# Redesigning a minibinder against a Xanthomonadales relaxase

The target is a relaxase/mobilization nuclease domain-containing protein from Xanthomonadales.

Target sequence: MIAKRIQNRKGTSSFARLSRYVVDARGQIDPRTWSRTADYILDSIHDGAKVGGVRITNCSADEPAAATLEVLATQALNTRSKSDKTYHLVVSFPAGEKPTMATMHAIEDRLCEAIGLADHQRLSAVHNDTAHLHIHIAINKVHPKTRRNVEPYYDQQRLMEACERLEVEYGLQRTN

Starting binder sequence: NSFSSEKAFRILKKQLPGMDKKEIKEFFKRLGKLLGMPKEEREELFEFYMRYLEEEEEEEKEQ

Folding the sequences together gives this model.
């Protein structure tokens, strides 16, 4: 498996009334913002054909629109940081590799832990195309209790090392 | 499960314990900027939230 951070991603939005205050893709909002990342994940759910299991972690909200608002509120409470407050992680599996949902959730948890974001609010979903499974993970870098904006230093290396360990642990295909 | 303004305000209220009106106003300014709202819409959202709080307090007193 390969896990990497996504910096600039197009998204589409269709949510409840308050979500019209959420990111519009028409050009003035940083595409790395939480709401755009969450919209991409949720829009794929509405398509229904290629998404397996939406997961909400470390939120009080139990539905995606409410969790998105909860995250945005947490981010708005951090007034000190001008840095990006959203981390978009994508985990890609080799063609034909179909881990169980339980295995993919465990992998997600371990990768978030590896970059120091285990306790942070996140929204994730499994995307299924014709060749590759992906896990798309939107993570709030602002901690829900301390309100600190955490930058995961050396995240690429920490993710790579964690992927190697997880491949051995779960008997998955080795990808380097 | 449709997302509503009342549900939205309940979620926001959980995030804002112990804030005064000035602090809440500054919070909605920042939240509105994250959402890409025009300034007028941010101010309206703040006023609707303050009205929600007043109505909720009145309902609690009637119980």
């Amino acid at each position: 498996m390969i896990a990497k951070r996504i910096q600039n991603r197009k998204g589409t939005s269709s949510f409840a009334r308050l979500s019209r205050y959420v990111v519009d893709a028409r050009g003035q909002i940083d595409p790395r913002t939480w709401s755009r990342t969450a919209d991409y994940i949720l829009d794929s759910i509405h398509d229904g054909a290629k998404v397996g299991g939406v997961r909400i972690t470390n939120c009080s909200a139990d539905e995606p629109a409410a969790a998105t608002l909860e995250v945005l509120a947490t981010q708005a409470l951090n007034t000190r940081s001008k840095s990006d407050k959203t981390y978009h992680l994508v985990v890609s599996f080799p063609a034909g590799e179909k881990p169980t949902m339980a295995t993919m959730h465990a992998i997600e948890d371990r990768l978030c832990e590896a970059i120091g974001l285990a306790d942070h609010q996140r929204l994730s979903a499994v995307h299924n195309d014709t060749a590759h499974l992906h896990i798309h993970i939107a993570i709030n870098k602002v901690h829900p209790k301390t309100r600190r904006n955490v930058e995961p230093y050396y995240d690429q290396q920490r993710l790579m090392e964690a992927c190697e360990r997880l491949e051995v642990e779960y008997g998955l295909q080795r990808t380097n | 499960n449709s997302f509503s303004s009342e549900k939205a305000f309940r979620i926001l209220k959980k995030q804002l314990p112990g804030m005064d009106k000035k602090e809440i106003k500054e919070f909605f300014k920042r939240l509105g900027k994250l959402l890409g709202m025009p300034k007028e819409e941010r101010e309206e959202l703040f006023e609707f939230y303050m009205r929600y709080l007043e109505e909720e307090e009145e309902e609690e007193k009637e119980q």

Binding was never measured; all structures and outcomes here are computed predictions.

## Step 1: F3H, I11V, E54P

Against the starting design, F3H with I11V and E54P is predicted to be far worse. Originally, the binder's loop residue F3 rests on target A65, A66 and L69, and its I11, in helix 1, on A66, L69 and E70. The variant cannot be placed reliably. Binder E54 makes no lasting contact, but proline there may disrupt helix 3. The starting design remains the current lead.

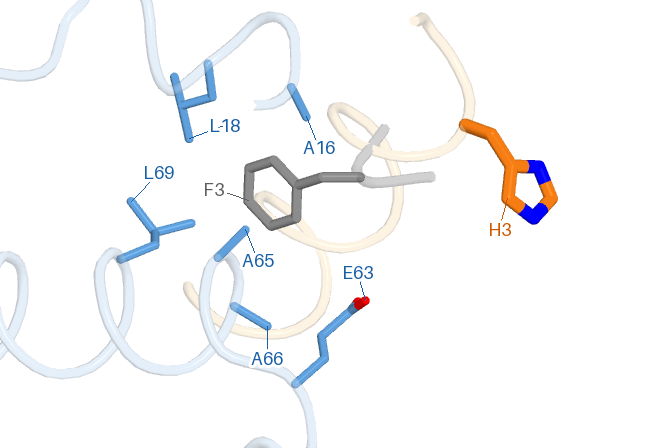
F3H on the earlier pose near target A65, A66 and L69, with the old side chain gray, the new one orange and target residues blue. The close-ups each come from a single predicted structure, whose polar contacts are dashed; some don't hold up in repeat predictions, and the text doesn't count them.

## Step 2: L31F, L35H, E41K

The modelled interface with L31F, L35H and E41K is far poorer than the current lead's. Binder L31 and L35, in helix 2, both lie against target L72, and the variant has no convincing pose. A bulkier ring and a polar histidine may spoil that leucine packing, though E41K in helix 3 could contribute.

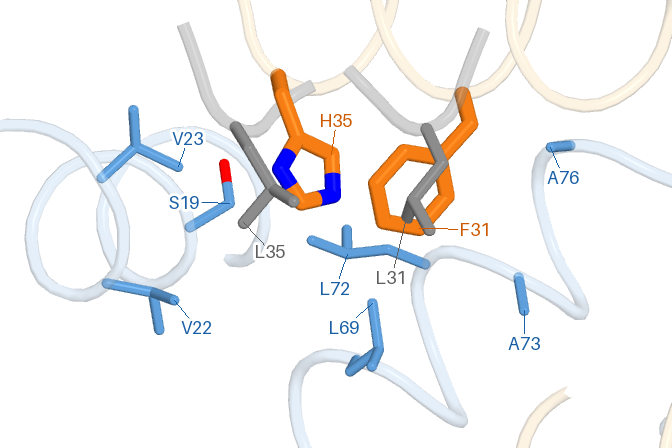
L31F and L35H near target L69, L72, A73 and A76.

## Step 3: F3H, E6D, Q15F

Consider F3H, E6D and Q15F: predicted affinity rises above the current lead's. In helix 1, binder Q15 touched target A73 and hydrogen-bonded to T74; phenylalanine instead spreads across E70, A73, T74 and L77 as the binder repositions. Binder H3 loses the old loop contacts and D6 stays off the target, so the new ring is the likeliest source of the gain. All three changes carry forward.

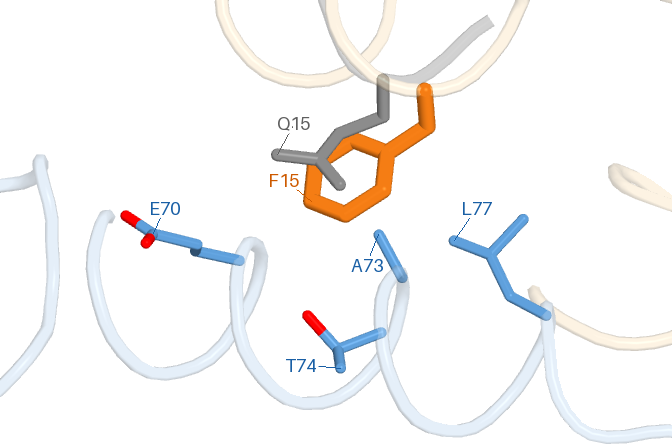
Q15F beside target E70, A73, T74 and L77, with the old binder laid onto the new pose.

## Step 4: L34P, E41K, E44K

Beside the current lead, L34P with E41K and E44K computes as far worse. Binder L34 sits against target L72, Q75 and A76, whereas proline only grazes target A16 and L72 in an altered pose, and probably distorts helix 2 as well. Neither new lysine engages the target.

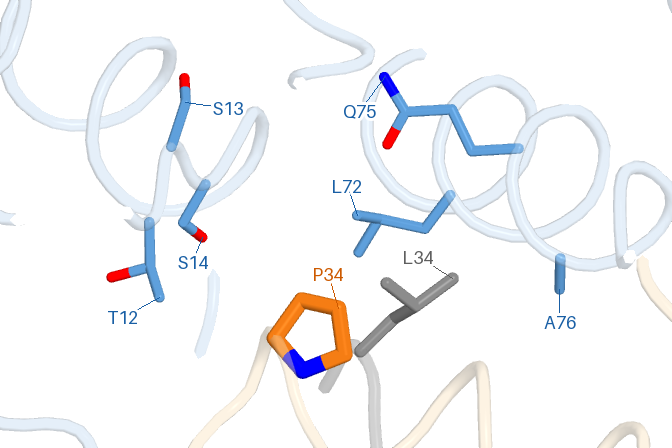
L34P near target L72, Q75 and A76.

## Step 5: N1S, S2V, F15L

With N1S, S2V and F15L, the interface is expected to be worse than the current lead's. The binder moves, and its position 15 trades broad packing on target E70, A73, T74 and L77 for a backbone hydrogen bond to R147. The terminal changes make no persistent contact, which suggests that leucine cannot cover the surface the ring did.

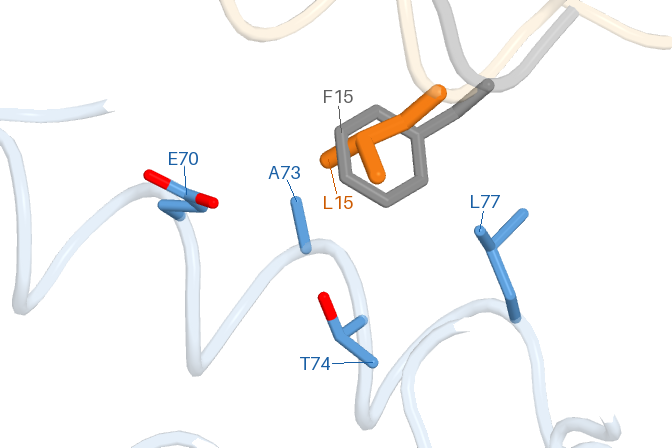
F15L beside target E70, A73, T74 and L77.

## Step 6: S5T, L31I, L45K

Take S5T, L31I and L45K: predicted affinity falls below the current lead's. Binder position 31 leaves target L69 and L72 for A73, perhaps because β-branched isoleucine fits differently. In the shifted pose, binder K45 forms a salt bridge with target D39 and binder L35 reaches target T37, without making up the loss. Binder T5 remains unengaged.

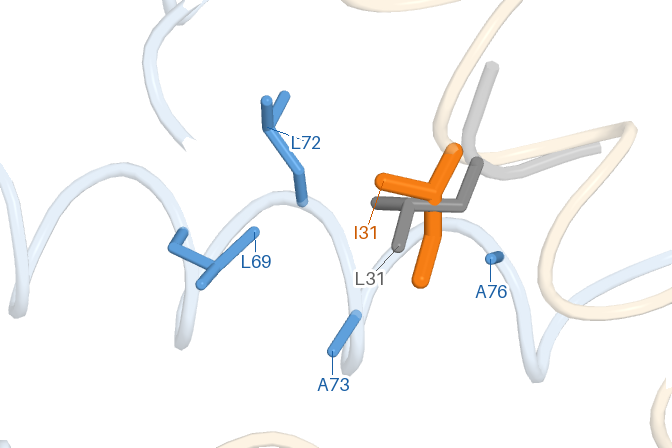
L31I among target L69, L72, A73 and A76.

## Step 7: L12Q, F15L, L34E

Compared with the current lead, L12Q with F15L and L34E is predicted to fare far worse. No dependable pose emerges. Binder L12 normally meets target L69, and binder L34 covers target L72, Q75 and A76. Putting an amide and a charge there, while removing the binder's F15 ring, plausibly weakens the hydrophobic face of both helices.

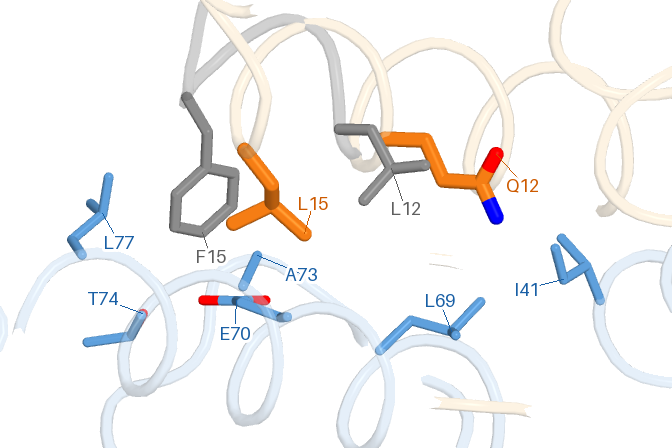
F15L and L12Q near target L69, E70, A73, T74 and L77.

## Step 8: S2G, K7E, E41D

The computed interface for S2G, K7E and E41D is poorer than the current lead's. Binder K7, in helix 1, pairs with target E63; glutamate loses that salt bridge and merely brushes A66. Binder D41 gains a bridge to target R36, while binder G2 stays free. The charge reversal may be the cost, though it is not isolated.

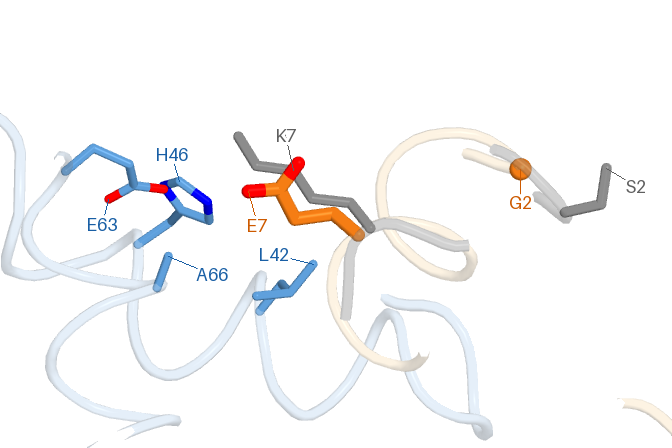
K7E and S2G near target L42, H46, E63 and A66.

## Step 9: S5Y, A8Q, E41I

Consider S5Y, A8Q and E41I: expected affinity drops relative to the current lead. Binder A8, in helix 1, just reaches target L69. Glutamine packs against it more fully, but the pose changes, so the longer side chain may be crowding the interface. Binder Y5 and I41 find no stable partner.

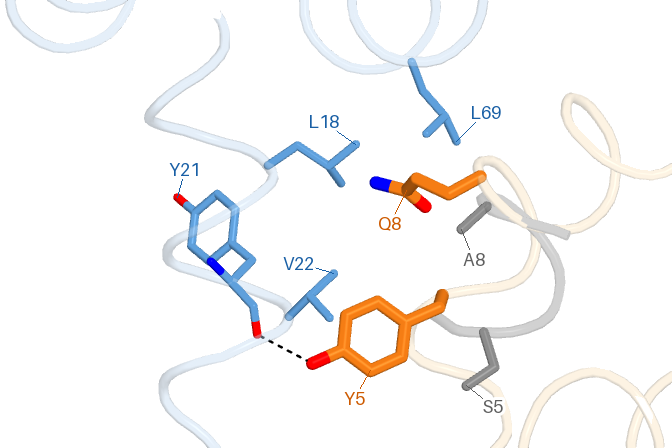
A8Q and S5Y near target L18, Y21, V22 and L69, with the old binder laid onto the new pose.

## Step 10: K33I, L35F, E41I

Against the current lead, K33I with L35F and E41I is modelled as far worse. Binder F35 keeps target L72 and adds target I41 in a displaced pose, while neither new isoleucine holds a contact. The contacts alone do not explain so large a loss.

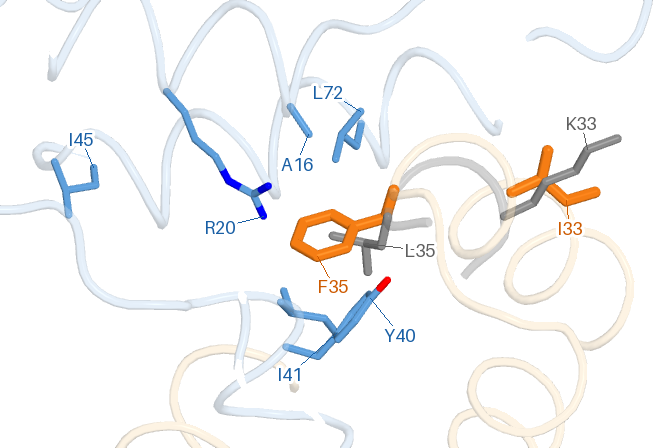
L35F and K33I near target Y40, I41, I45 and L72.

## Step 11: S5V, I11V, F27Q

With S5V, I11V and F27Q, the predicted interface is far worse than the current lead's. Binder F27, in helix 2, lies over target A73, A76 and L77, and the variant has no settled placement. Glutamine is probably a poor match for that nonpolar patch, although the other changes cannot be excluded.

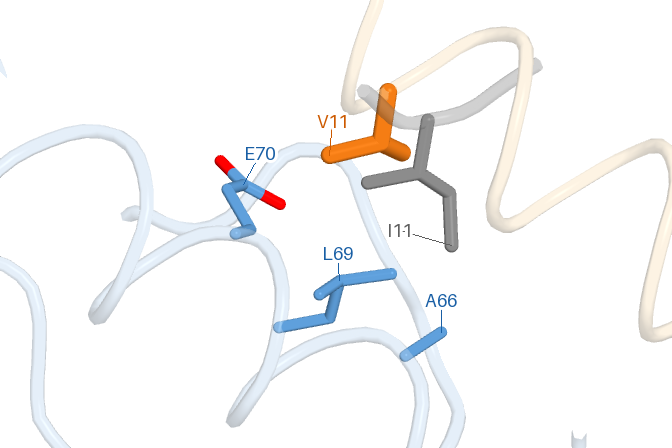
I11V beside target A66, L69 and E70.

## Step 12: F9V, L12M, M37A

Take F9V, L12M and M37A: computed affinity is lower than the current lead's. As the pose adjusts, binder M12 keeps target L69 and adds A73, and binder K14 hydrogen-bonds to target S60, so the contacts give no clear cause. Binder F9 and M37 make no steady contact in the current lead, but shrinking them might loosen the binder's own packing.

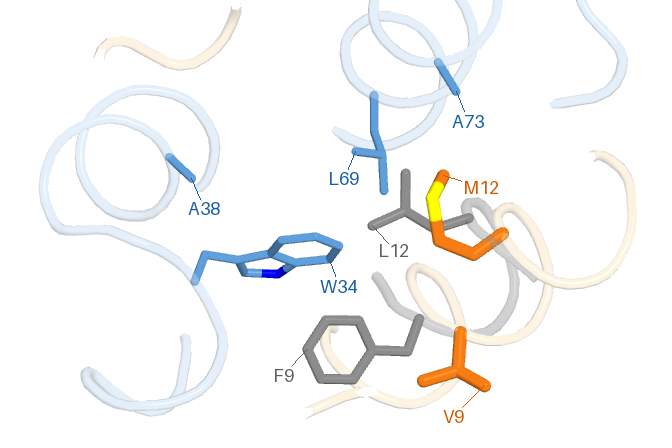
L12M and F9V near target W34, A38, L69 and A73.

## Step 13: K7I, F27Y, L34F

Next to the current lead, K7I with F27Y and L34F is predicted to be far worse. The variant's placement is uncertain. It removes the lysine that pairs with target E63, adds a hydroxyl near target A73, A76 and L77, and enlarges the side chain facing target L72 and Q75. Any of these could contribute.

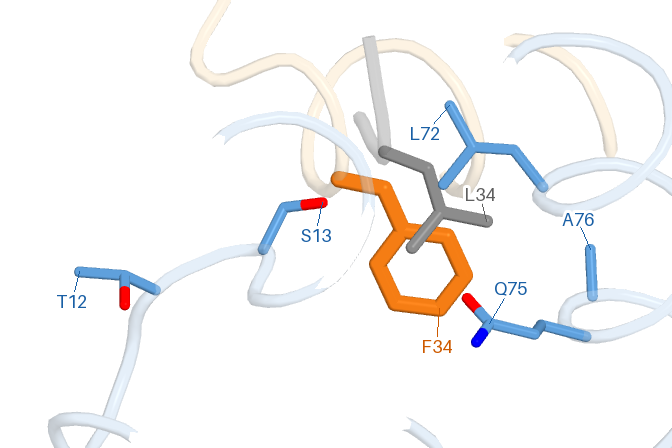
L34F near target L72, Q75 and A76.

## Step 14: I11V, F27Y, L34G

The modelled interface for I11V, F27Y and L34G is far poorer than the current lead's. Again there is no trustworthy pose. Glycine deletes the side chain lying on target L72, Q75 and A76 and may destabilize helix 2, while tyrosine may bury an unpaired hydroxyl.

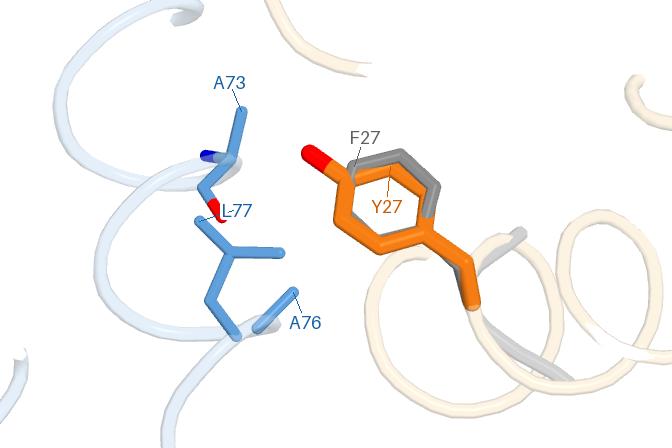
F27Y on the earlier pose, beside target A73, A76 and L77.

## Step 15: F27N, L34N, L45I

Consider F27N, L34N and L45I: predicted affinity falls far below the current lead's. Binder F27 and L34 flank target A76, and with both turned into small amides, no credible complex emerges. Lost hydrophobic packing seems a likelier cause than the conservative change at binder L45, which has no lasting target contact.

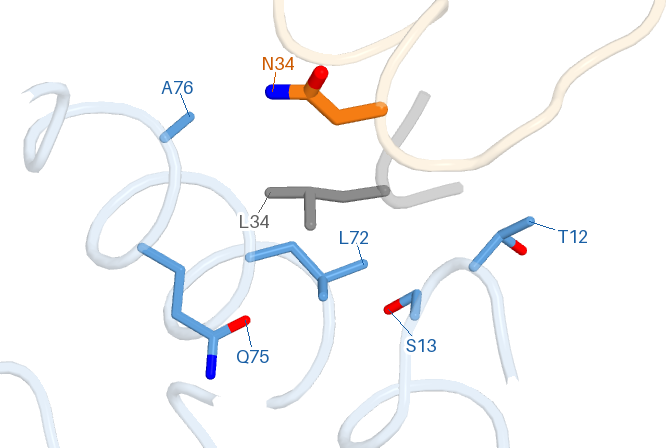
L34N on the earlier pose, near target L72, Q75 and A76.

## Step 16: S4I, I11V, E57L

Against the current lead, S4I with I11V and E57L is predicted to be better. Binder position 11 moves from target A66 and E70 to L69 and E70, binder I4 grazes target L42, and binder L57 stays clear. In the new pose, binder L35 and M37 reach target A38, while binder K7 loses its bridge to target E63. No single change can be credited, but valine's success here suggests that its companions drove the losses in steps 1, 11 and 14. All three changes carry forward.

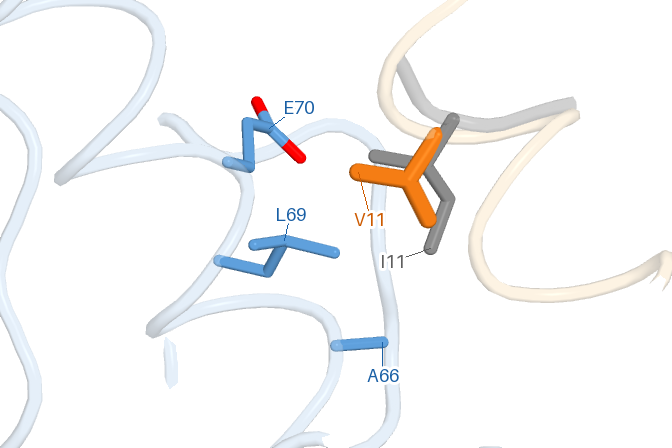
I11V beside target A66, L69 and E70.

## The final design

The best design is that of step 16, carrying F3H, S4I, E6D, I11V, Q15F and E57L. It is predicted to be far better than the start, with a confidently modelled interface.

Final binder sequence: NSHISDKAFRVLKKFLPGMDKKEIKEFFKRLGKLLGMPKEEREELFEFYMRYLEEELEEEKEQ

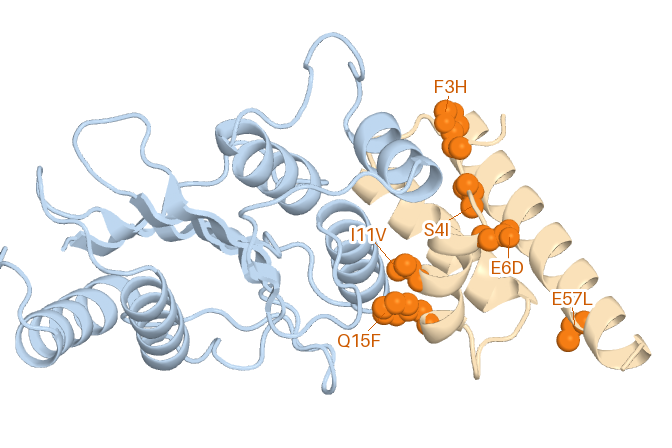
The final complex, with the target pale blue, the binder pale orange and side chains that differ from the start as orange spheres.

## What this target wants

The predictions favor a hydrophobic face laid along the target helix from L69 to L77. Phenylalanines at binder positions 15 and 27 cover target A73 and L77, and leucines at binder 31, 34 and 35 surround target L72. Aliphatic side chains at binder 11 and 12 meet target L69.

At the edges, binder H3, S5, K7 and a small A8 rest on the target patch of L42, I45 and H46, and binder L35 and M37 on target A38. Binder R30 hydrogen-bonds to the backbone of target A76, and binder E41 pairs with target R36. Salt bridges appear secondary: new ones rescue no variant, and the one to target E63 is dispensable in the final pose.

The predictions disfavor proline or glycine in the binder's helices, polar replacements on its hydrophobic face, leucine in place of its F15, and aromatic or β-branched substitutes for its contacting helix 2 leucines. Because every change came with others, each preference remains an inference.